# A helical minibinder against a bacterial DUF6922 protein

The target is a bacterial DUF6922 domain-containing protein, or possibly one domain of it, and the binder has 63 residues. All structures and outcomes here are computed, not measured.

Target sequence: MSNRKVPLPELLRPLFWDTDFDHLRIPDHKQYIIERVLEYGDDEAVRWLWHTFGPSAIADVVRRSRAISPNTANLWALVLSIPREDIRCFSRHFRTTSKSF

Starting design: RSSLREELREKFEENFSKFKENFKEMMRERGGDDDEEEDEEEFLRYKRKFYAIIDYIINIALD

Structure prediction before any mutation:
Amino acid sequence: MSNRKVPLPELLRPLFWDTDFDHLRIPDHKQYIIERVLEYGDDEAVRWLWHTFGPSAIADVVRRSRAISPNTANLWALVLSIPREDIRCFSRHFRTTSKSF
Amino acid sequence: RSSLREELREKFEENFSKFKENFKEMMRERGGDDDEEEDEEEFLRYKRKFYAIIDYIINIALD
């Protein structure tokens, strides 16, 4: 057992076009990695995510994230059977219909 | 097994109808107007992603 930091597989590189992909590590960037794959990942990336973290860890990110879009959160809530009231992204401002911030 | 697969798929498809309703409301709240052509193209991308994801998840859940 060790605190080994795991680099990301190359299949994920296109999802991280705006950051230093080669320095991303699990567990250091776990939430960020999960958020990006949820938002932009294809089926290969999602397969990797599910195998690597499991549905429980993914659901935790969907519930708490403020970085994924509301449509992505809505999609994954349906996939993972997460009640809408558990999702922070929906409980803040999306029912108010205020102008963007 | 095939019956369970159908039940899971029907459940996901029912939930996807709710996604469509929520998607249109969210696009309006983003300051978009009623440009349905752009909204429909974005919606179709989410629809393709949704069905690819649920097919994968259903297969591993039944294995």

The binder lays two helices against a mostly helical site. From helix 1, Phe12, Asn15, Phe19, Phe23 and Met26 follow the target's surface from Val79 back to Pro70. On helix 2, Tyr46 meets target Asn71, Lys49 hydrogen-bonds to the backbone of target Leu38, and Phe50 covers target Leu75 and Val79. Further along, the binder's Ile53, Tyr56 and Ile57 reach the region around target Val46, Arg47 and Trp50.

Each design below alters the incumbent, the best design so far, and is compared with it.

## 1. I53R and Y56F

This pair of helix 2 changes is predicted to weaken binding. Binder Ile53 sits among target Val46, Trp76 and Val79, while binder Tyr56 rests on target Arg47 and Trp50. The variant cannot be placed reliably. A charge in that hydrophobic patch is a plausible cause, though this design does not separate the changes.

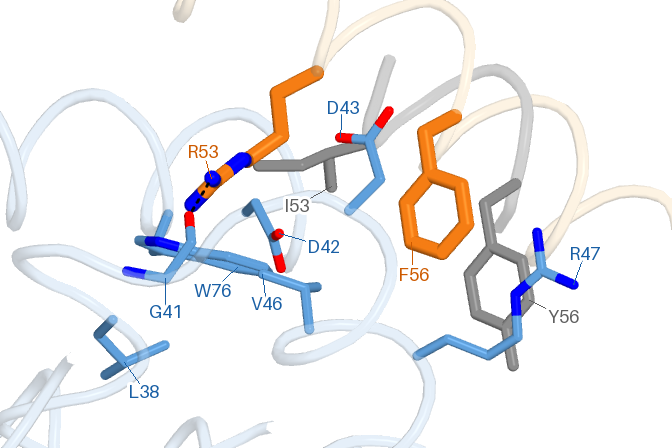
I53R and Y56F near target Val46, Arg47 and Trp76, with old side chains gray, new ones orange and target residues blue. In every panel, a dashed line is a polar contact in that particular model; only those that persist from model to model count as bonds in the text.

## 2. F19I

The predicted effect of F19I is negative. The original ring on helix 1 spans target Asn71, Asn74, Leu75 and Leu78, and with isoleucine the binder's position becomes uncertain. Both residues are hydrophobic, so the site probably depends on the size and shape of phenylalanine.

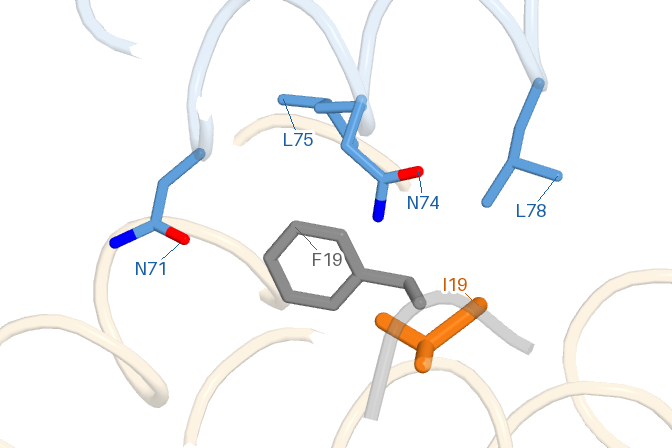
F19I beside target Asn71, Asn74, Leu75 and Leu78.

## 3. F50S and Y56R

With F50S and Y56R, the binder is predicted to bind worse, and no dependable arrangement emerges. Serine is too small to cover target Leu75 and Val79 as binder Phe50 does. Arginine replaces a ring lying against target Arg47 and Trp50, bringing like charges together. Either could be responsible.

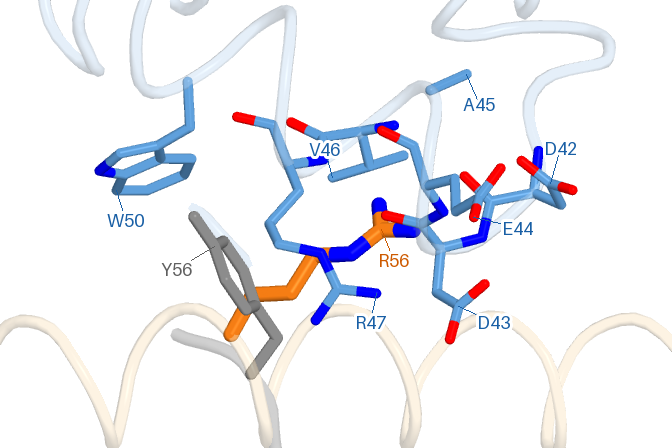
Y56R, laid onto the earlier design's pose, near target Asp43, Arg47 and Trp50.

## 4. M26Y and K49Y

Introducing these two tyrosines is predicted to be deleterious. Binder Met26 contacts target Pro70, Asn71 and Phe90, and binder Lys49 touches target Leu75 while bonding to the Leu38 backbone. Rigid rings may fit poorly where flexible chains lay, but the new complex is too uncertain to show which one matters.

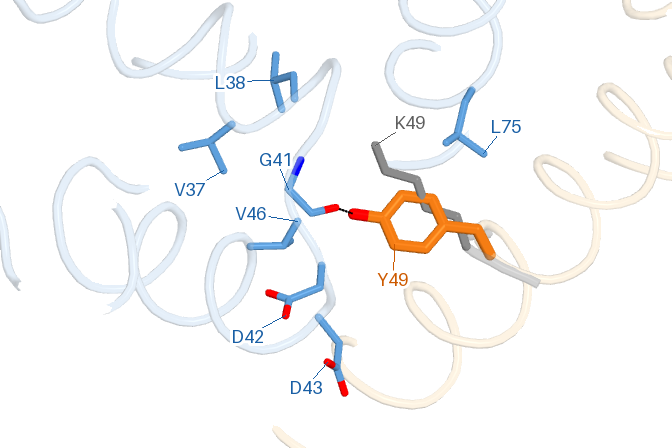
K49Y near target Leu38, Gly41 and Leu75.

## 5. E29D and Y56R

E29D with Y56R is predicted to impair binding, and again the placement is unreliable. Binder Glu29, on helix 1, has no lasting contact to lose. Suspicion therefore falls on trading the ring at binder position 56 for a positive charge beside target Arg47, although aspartate could also destabilize the helix.

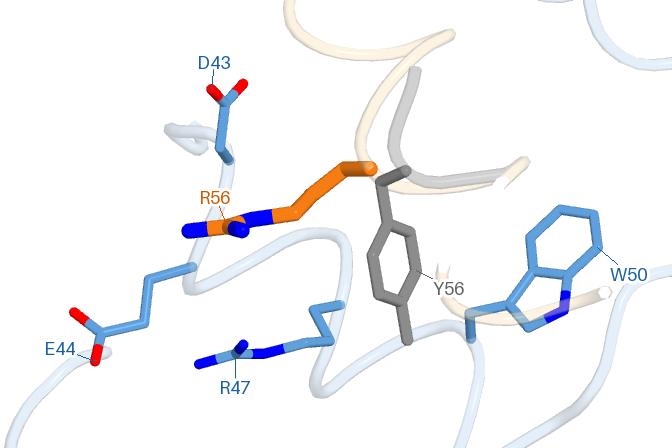
Y56R near target Asp43, Glu44, Arg47 and Trp50.

## 6. M26R and R30M

For this exchange on helix 1, the predicted effect is negative. Binder Arg30 has no consistent partner, whereas binder Met26 lies against target Pro70, Asn71 and Phe90. A long, charged residue may suit that largely nonpolar spot poorly, but the variant gives no trustworthy model in which to check.

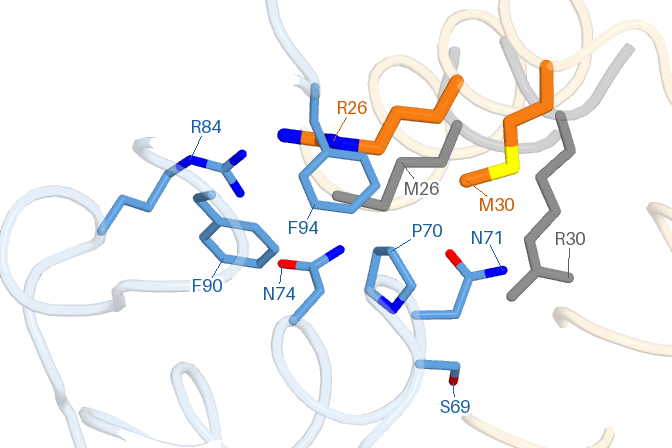
M26R and R30M, laid onto the earlier design's pose, near target Pro70, Asn71, Arg84 and Phe90.

## 7. E42I and Y56F

Together, E42I and Y56F are predicted to be neutral, and the incumbent stays. Binder Glu42, on helix 2, only grazes target Asn71, and phenylalanine retains the ring that faces target Arg47 and Trp50. Little may be lost, but the variant's placement is uncertain, so this is weak evidence of tolerance.

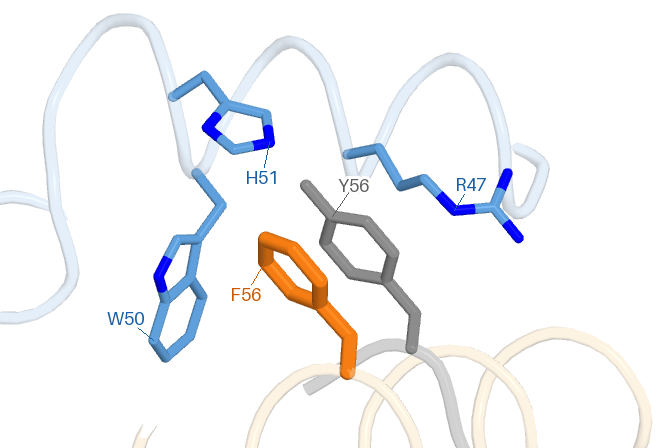
Y56F beside target Arg47, Trp50 and His51.

## 8. F12E and I53V

This design is predicted to bind about as well as the incumbent and is not kept. Glutamate at binder position 12 gives up the contact with target Val79. Valine at 53 still reaches target Val46 and Trp76 but falls short of Val79, which binder Ile54 now touches. Binder Lys18 also meets target Leu78, and binder Tyr46 bonds to target Thr72. These gains may offset the losses.

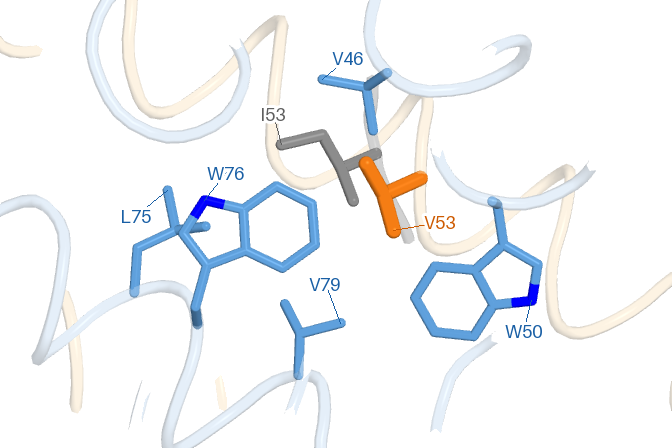
I53V among target Val46, Trp76 and Val79.

## 9. Y56F

Alone, Y56F is predicted to be neutral, so tyrosine remains. Phenylalanine lies against target Arg47 and Trp50 just as tyrosine does, suggesting that the hydroxyl contributes little. This also points to I53R as the likely source of trouble in design 1.

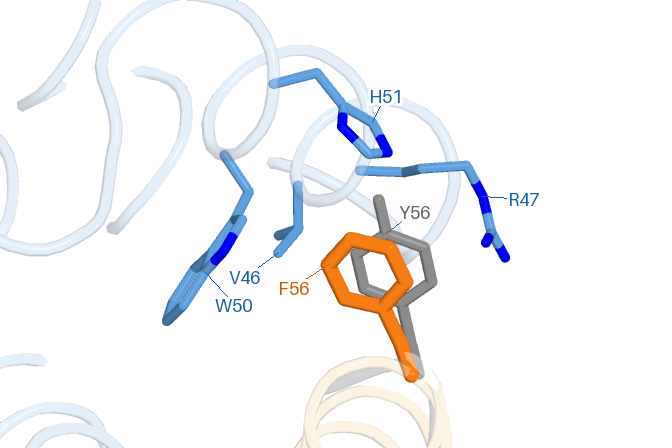
Y56F near target Val46, Arg47, Trp50 and His51.

## 10. K49D and F50Q

These adjacent changes are predicted to weaken binding, and the binder no longer settles convincingly on the target. Aspartate cannot donate the hydrogen bond that binder Lys49 makes to the target's Leu38 backbone. Glutamine, meanwhile, offers a polar group to target Leu75 and Val79 in place of a ring. Their separate costs are unknown.

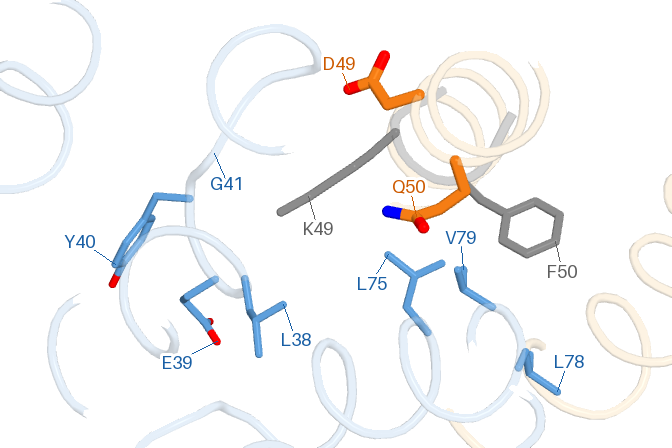
K49D and F50Q, laid onto the earlier design's pose, near target Leu38, Leu75 and Val79.

## 11. F16H

F16H is predicted to be deleterious. Binder Phe16 only brushes target Leu75 and Leu78, yet histidine leaves the whole placement in doubt. So light a contact does not explain the result; perhaps the phenylalanine helps hold the binder's own helices together.

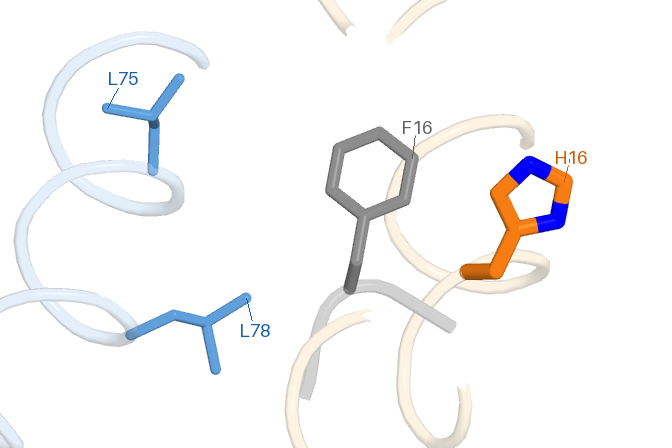
F16H near target Leu75 and Leu78.

## 12. N22L

N22L is predicted to strengthen binding greatly, and this design becomes the incumbent. The original asparagine on helix 1 scarcely reaches target Asn74 and Arg84, whereas leucine sits against Asn74. Elsewhere, binder Asn15 gains a hydrogen bond to the target's Leu78 backbone, and binder Tyr46 bonds to target Ser69 and Thr72, while binder Phe12 leaves target Val79. Leucine favors helices and adds nonpolar surface, so it may seat the whole binder better.

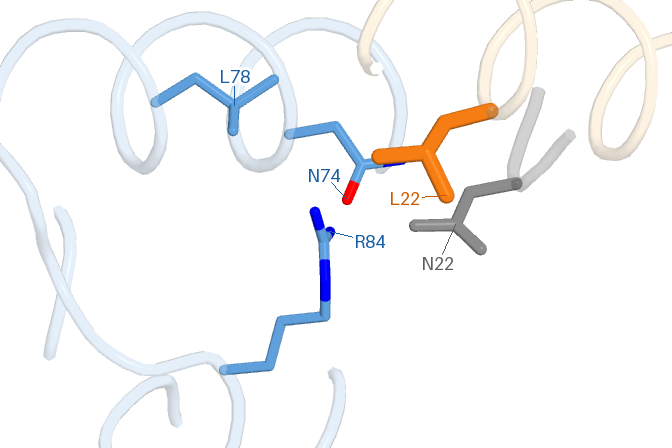
N22L near target Asn74, Leu78 and Arg84.

## 13. K18R and K49D

The predicted effect of this pair is strongly negative, with no reliable complex. In the incumbent, binder Lys18 leans on target Leu78. Binder Lys49 runs past target Val46 and Trp76 to bond with the backbone of Leu38, Glu39 and Gly41. Carbonyl oxygens there would welcome an ammonium group and repel a carboxylate, making K49D the likelier cause, though K18R may contribute.

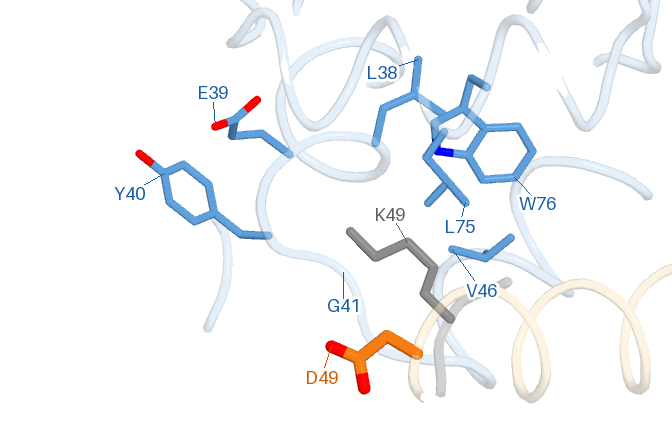
K49D near target Leu38, Glu39, Gly41, Val46 and Trp76.

## 14. N15R and E29R

Two arginines on helix 1, N15R and E29R, are predicted to improve binding, and both are carried forward. Binder Arg15 keeps the asparagine's contact and backbone bond with target Leu78, then adds hydrogen bonds to the Val79 backbone and Ser81. A long, positive donor plausibly suits this end of a target helix. Binder position 29 still has no steady partner, but an effect of its reversed charge cannot be excluded.

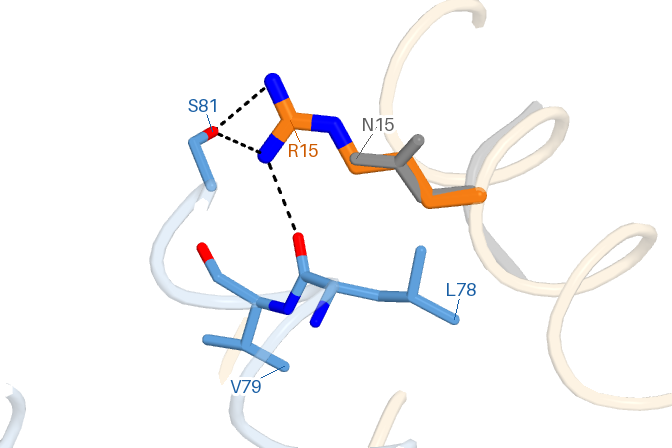
N15R beside target Leu78, Val79 and Ser81.

## 15. F19Y and Y46N

With F19Y and Y46N, the binder is predicted to bind far worse. Binder Tyr19 preserves the ring's contacts and bonds to target Asn71, as binder Glu42 now does too. Binder Asn46, however, touches only target Leu75, losing the tyrosine's bonds to Ser69 and Thr72 and its contact with Asn71. Binder Lys49 also releases the target's Glu39 backbone. Losing Tyr46 looks the more probable cause, and the new hydrogen bonds do not compensate.

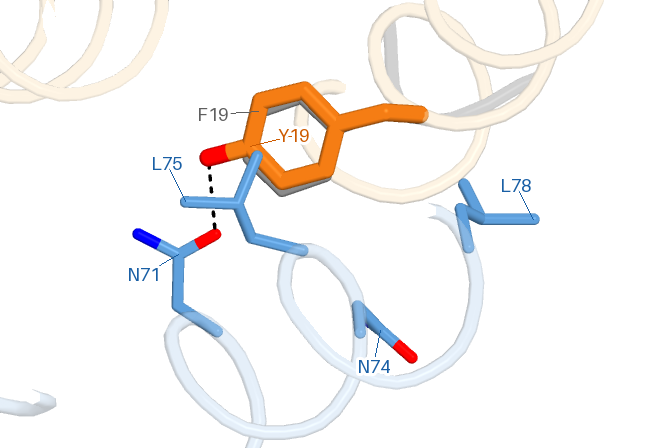
F19Y beside target Asn71, Asn74, Leu75 and Leu78.

## 16. F23L

F23L is predicted to impair binding severely. The original ring on helix 1 rests on target Asn71, and with leucine the binder cannot be positioned with confidence. That modest contact hardly accounts for the size of the effect. The ring may provide a flat face for the target's amide while also bracing the binder's core.

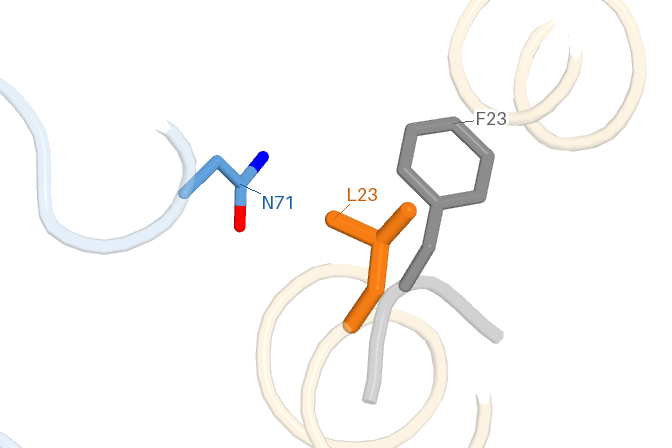
F23L beside target Asn71.

## 17. R15K and I60L

This pair is predicted to be beneficial, and both changes enter the incumbent. Binder Lys15 still lies on target Leu78 and bonds to its backbone and to Ser81, but drops the arginine's bond to Val79. On helix 2, Leu60 only skims target Trp50, as isoleucine did. The contacts do not explain the gain, and neither change can be credited alone.

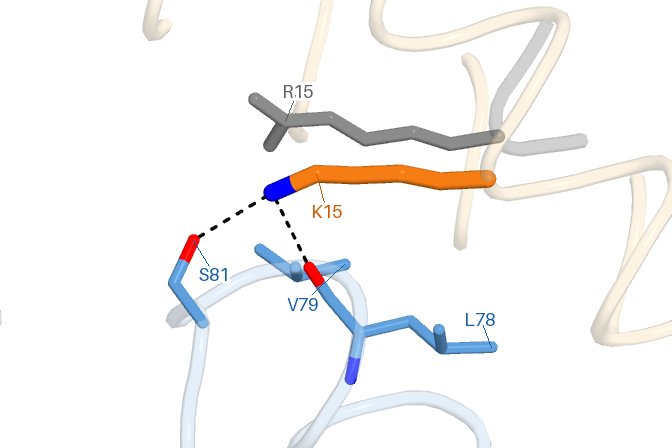
R15K beside target Leu78, Val79 and Ser81.

## 18. M26N and Y56F

M26N with Y56F is predicted to be neutral, and neither is adopted. Binder Asn26 trades methionine's contact with target Pro70 and Asn71 for a hydrogen bond to Asn71, while binder Phe56 adds target His51 to its neighbors. Binder Phe19 and Leu60 settle against target Asn71 and Trp50, respectively. In return, binder Lys49 loses target Glu39 and Val46, and binder Ala52 leaves target Asp43. The exchanges appear to balance.

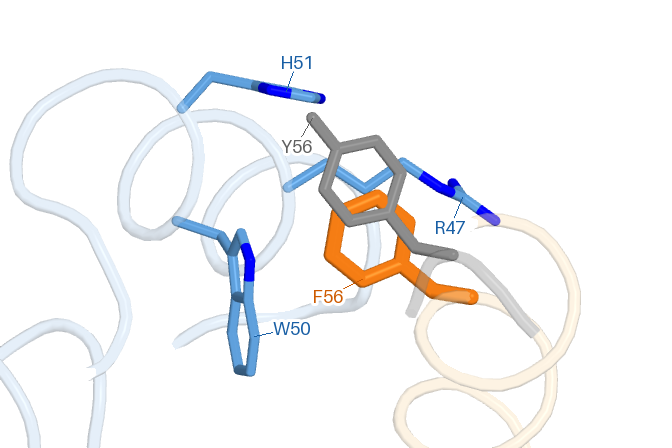
Y56F beside target Arg47, Trp50 and His51.

## 19. L44Q and Y56F

Predicted binding is essentially unchanged by L44Q and Y56F, so the incumbent stands. Neither leucine nor glutamine at binder position 44 engages the target steadily. Binder Phe56 touches target Arg47, Trp50 and His51. Binder Leu60 gains contact with target Trp50 as binder Ile53 loses it, and the binder's Lys49 and Ala52 slip from target Val46 and Asp43. This looks like a small shift with no net benefit.

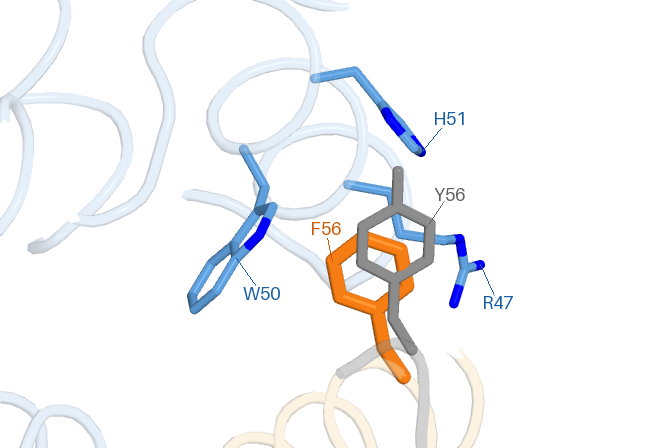
Y56F with target Arg47, Trp50 and His51.

## The resulting design

The best design overall is design 17, which differs from the start by N15K, N22L, E29R and I60L. It is predicted to bind far better than the starting design, and its interface is modelled with confidence.

Final design: RSSLREELREKFEEKFSKFKELFKEMMRRRGGDDDEEEDEEEFLRYKRKFYAIIDYIINLALD

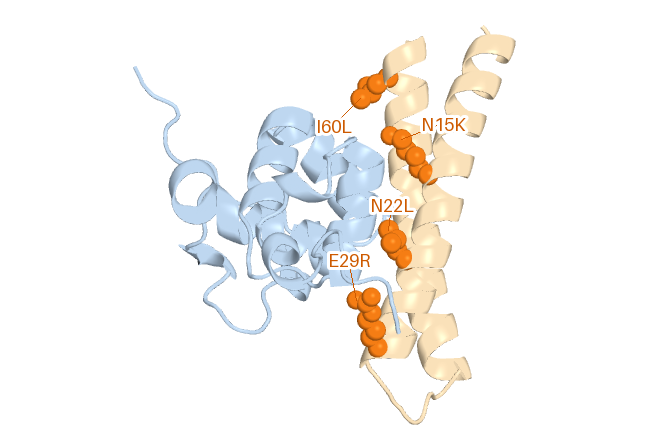
The final complex, with the target pale blue, the binder pale orange and the side chains that differ from the start as orange spheres.

## What this target wants

Along the target helix from Pro70 to Val79, the predictions favor hydrophobic side chains of particular shapes. Leucine at binder position 22, against target Asn74, gives the clearest gain. Phenylalanine is preferred to isoleucine at 19, to leucine at 23 and to histidine at 16. Position 26 accepts methionine or, apparently, asparagine, while designs with tyrosine or arginine there fare worse.

On binder helix 2, the predictions favor Phe50 over target Leu75 and Val79, an aliphatic residue at 53 against target Val46 and Trp76, and either aromatic ring tried at 56 against target Arg47 and Trp50. Designs with polar residues at 50, or arginine at 53 or 56, are all predicted to bind worse.

The favored polar contacts come from long hydrogen-bond donors: lysine or arginine at binder position 15 for the target's Leu78 backbone and Ser81, tyrosine at 46 for target Ser69 and Thr72, and lysine at 49 for the target backbone around Leu38 to Gly41. These helix 2 and donor preferences rest mostly on paired changes, so they are less certain. With that caution, the predictions favor keeping the donors long, keeping charge out of the hydrophobic patch and avoiding an acidic side chain at 49.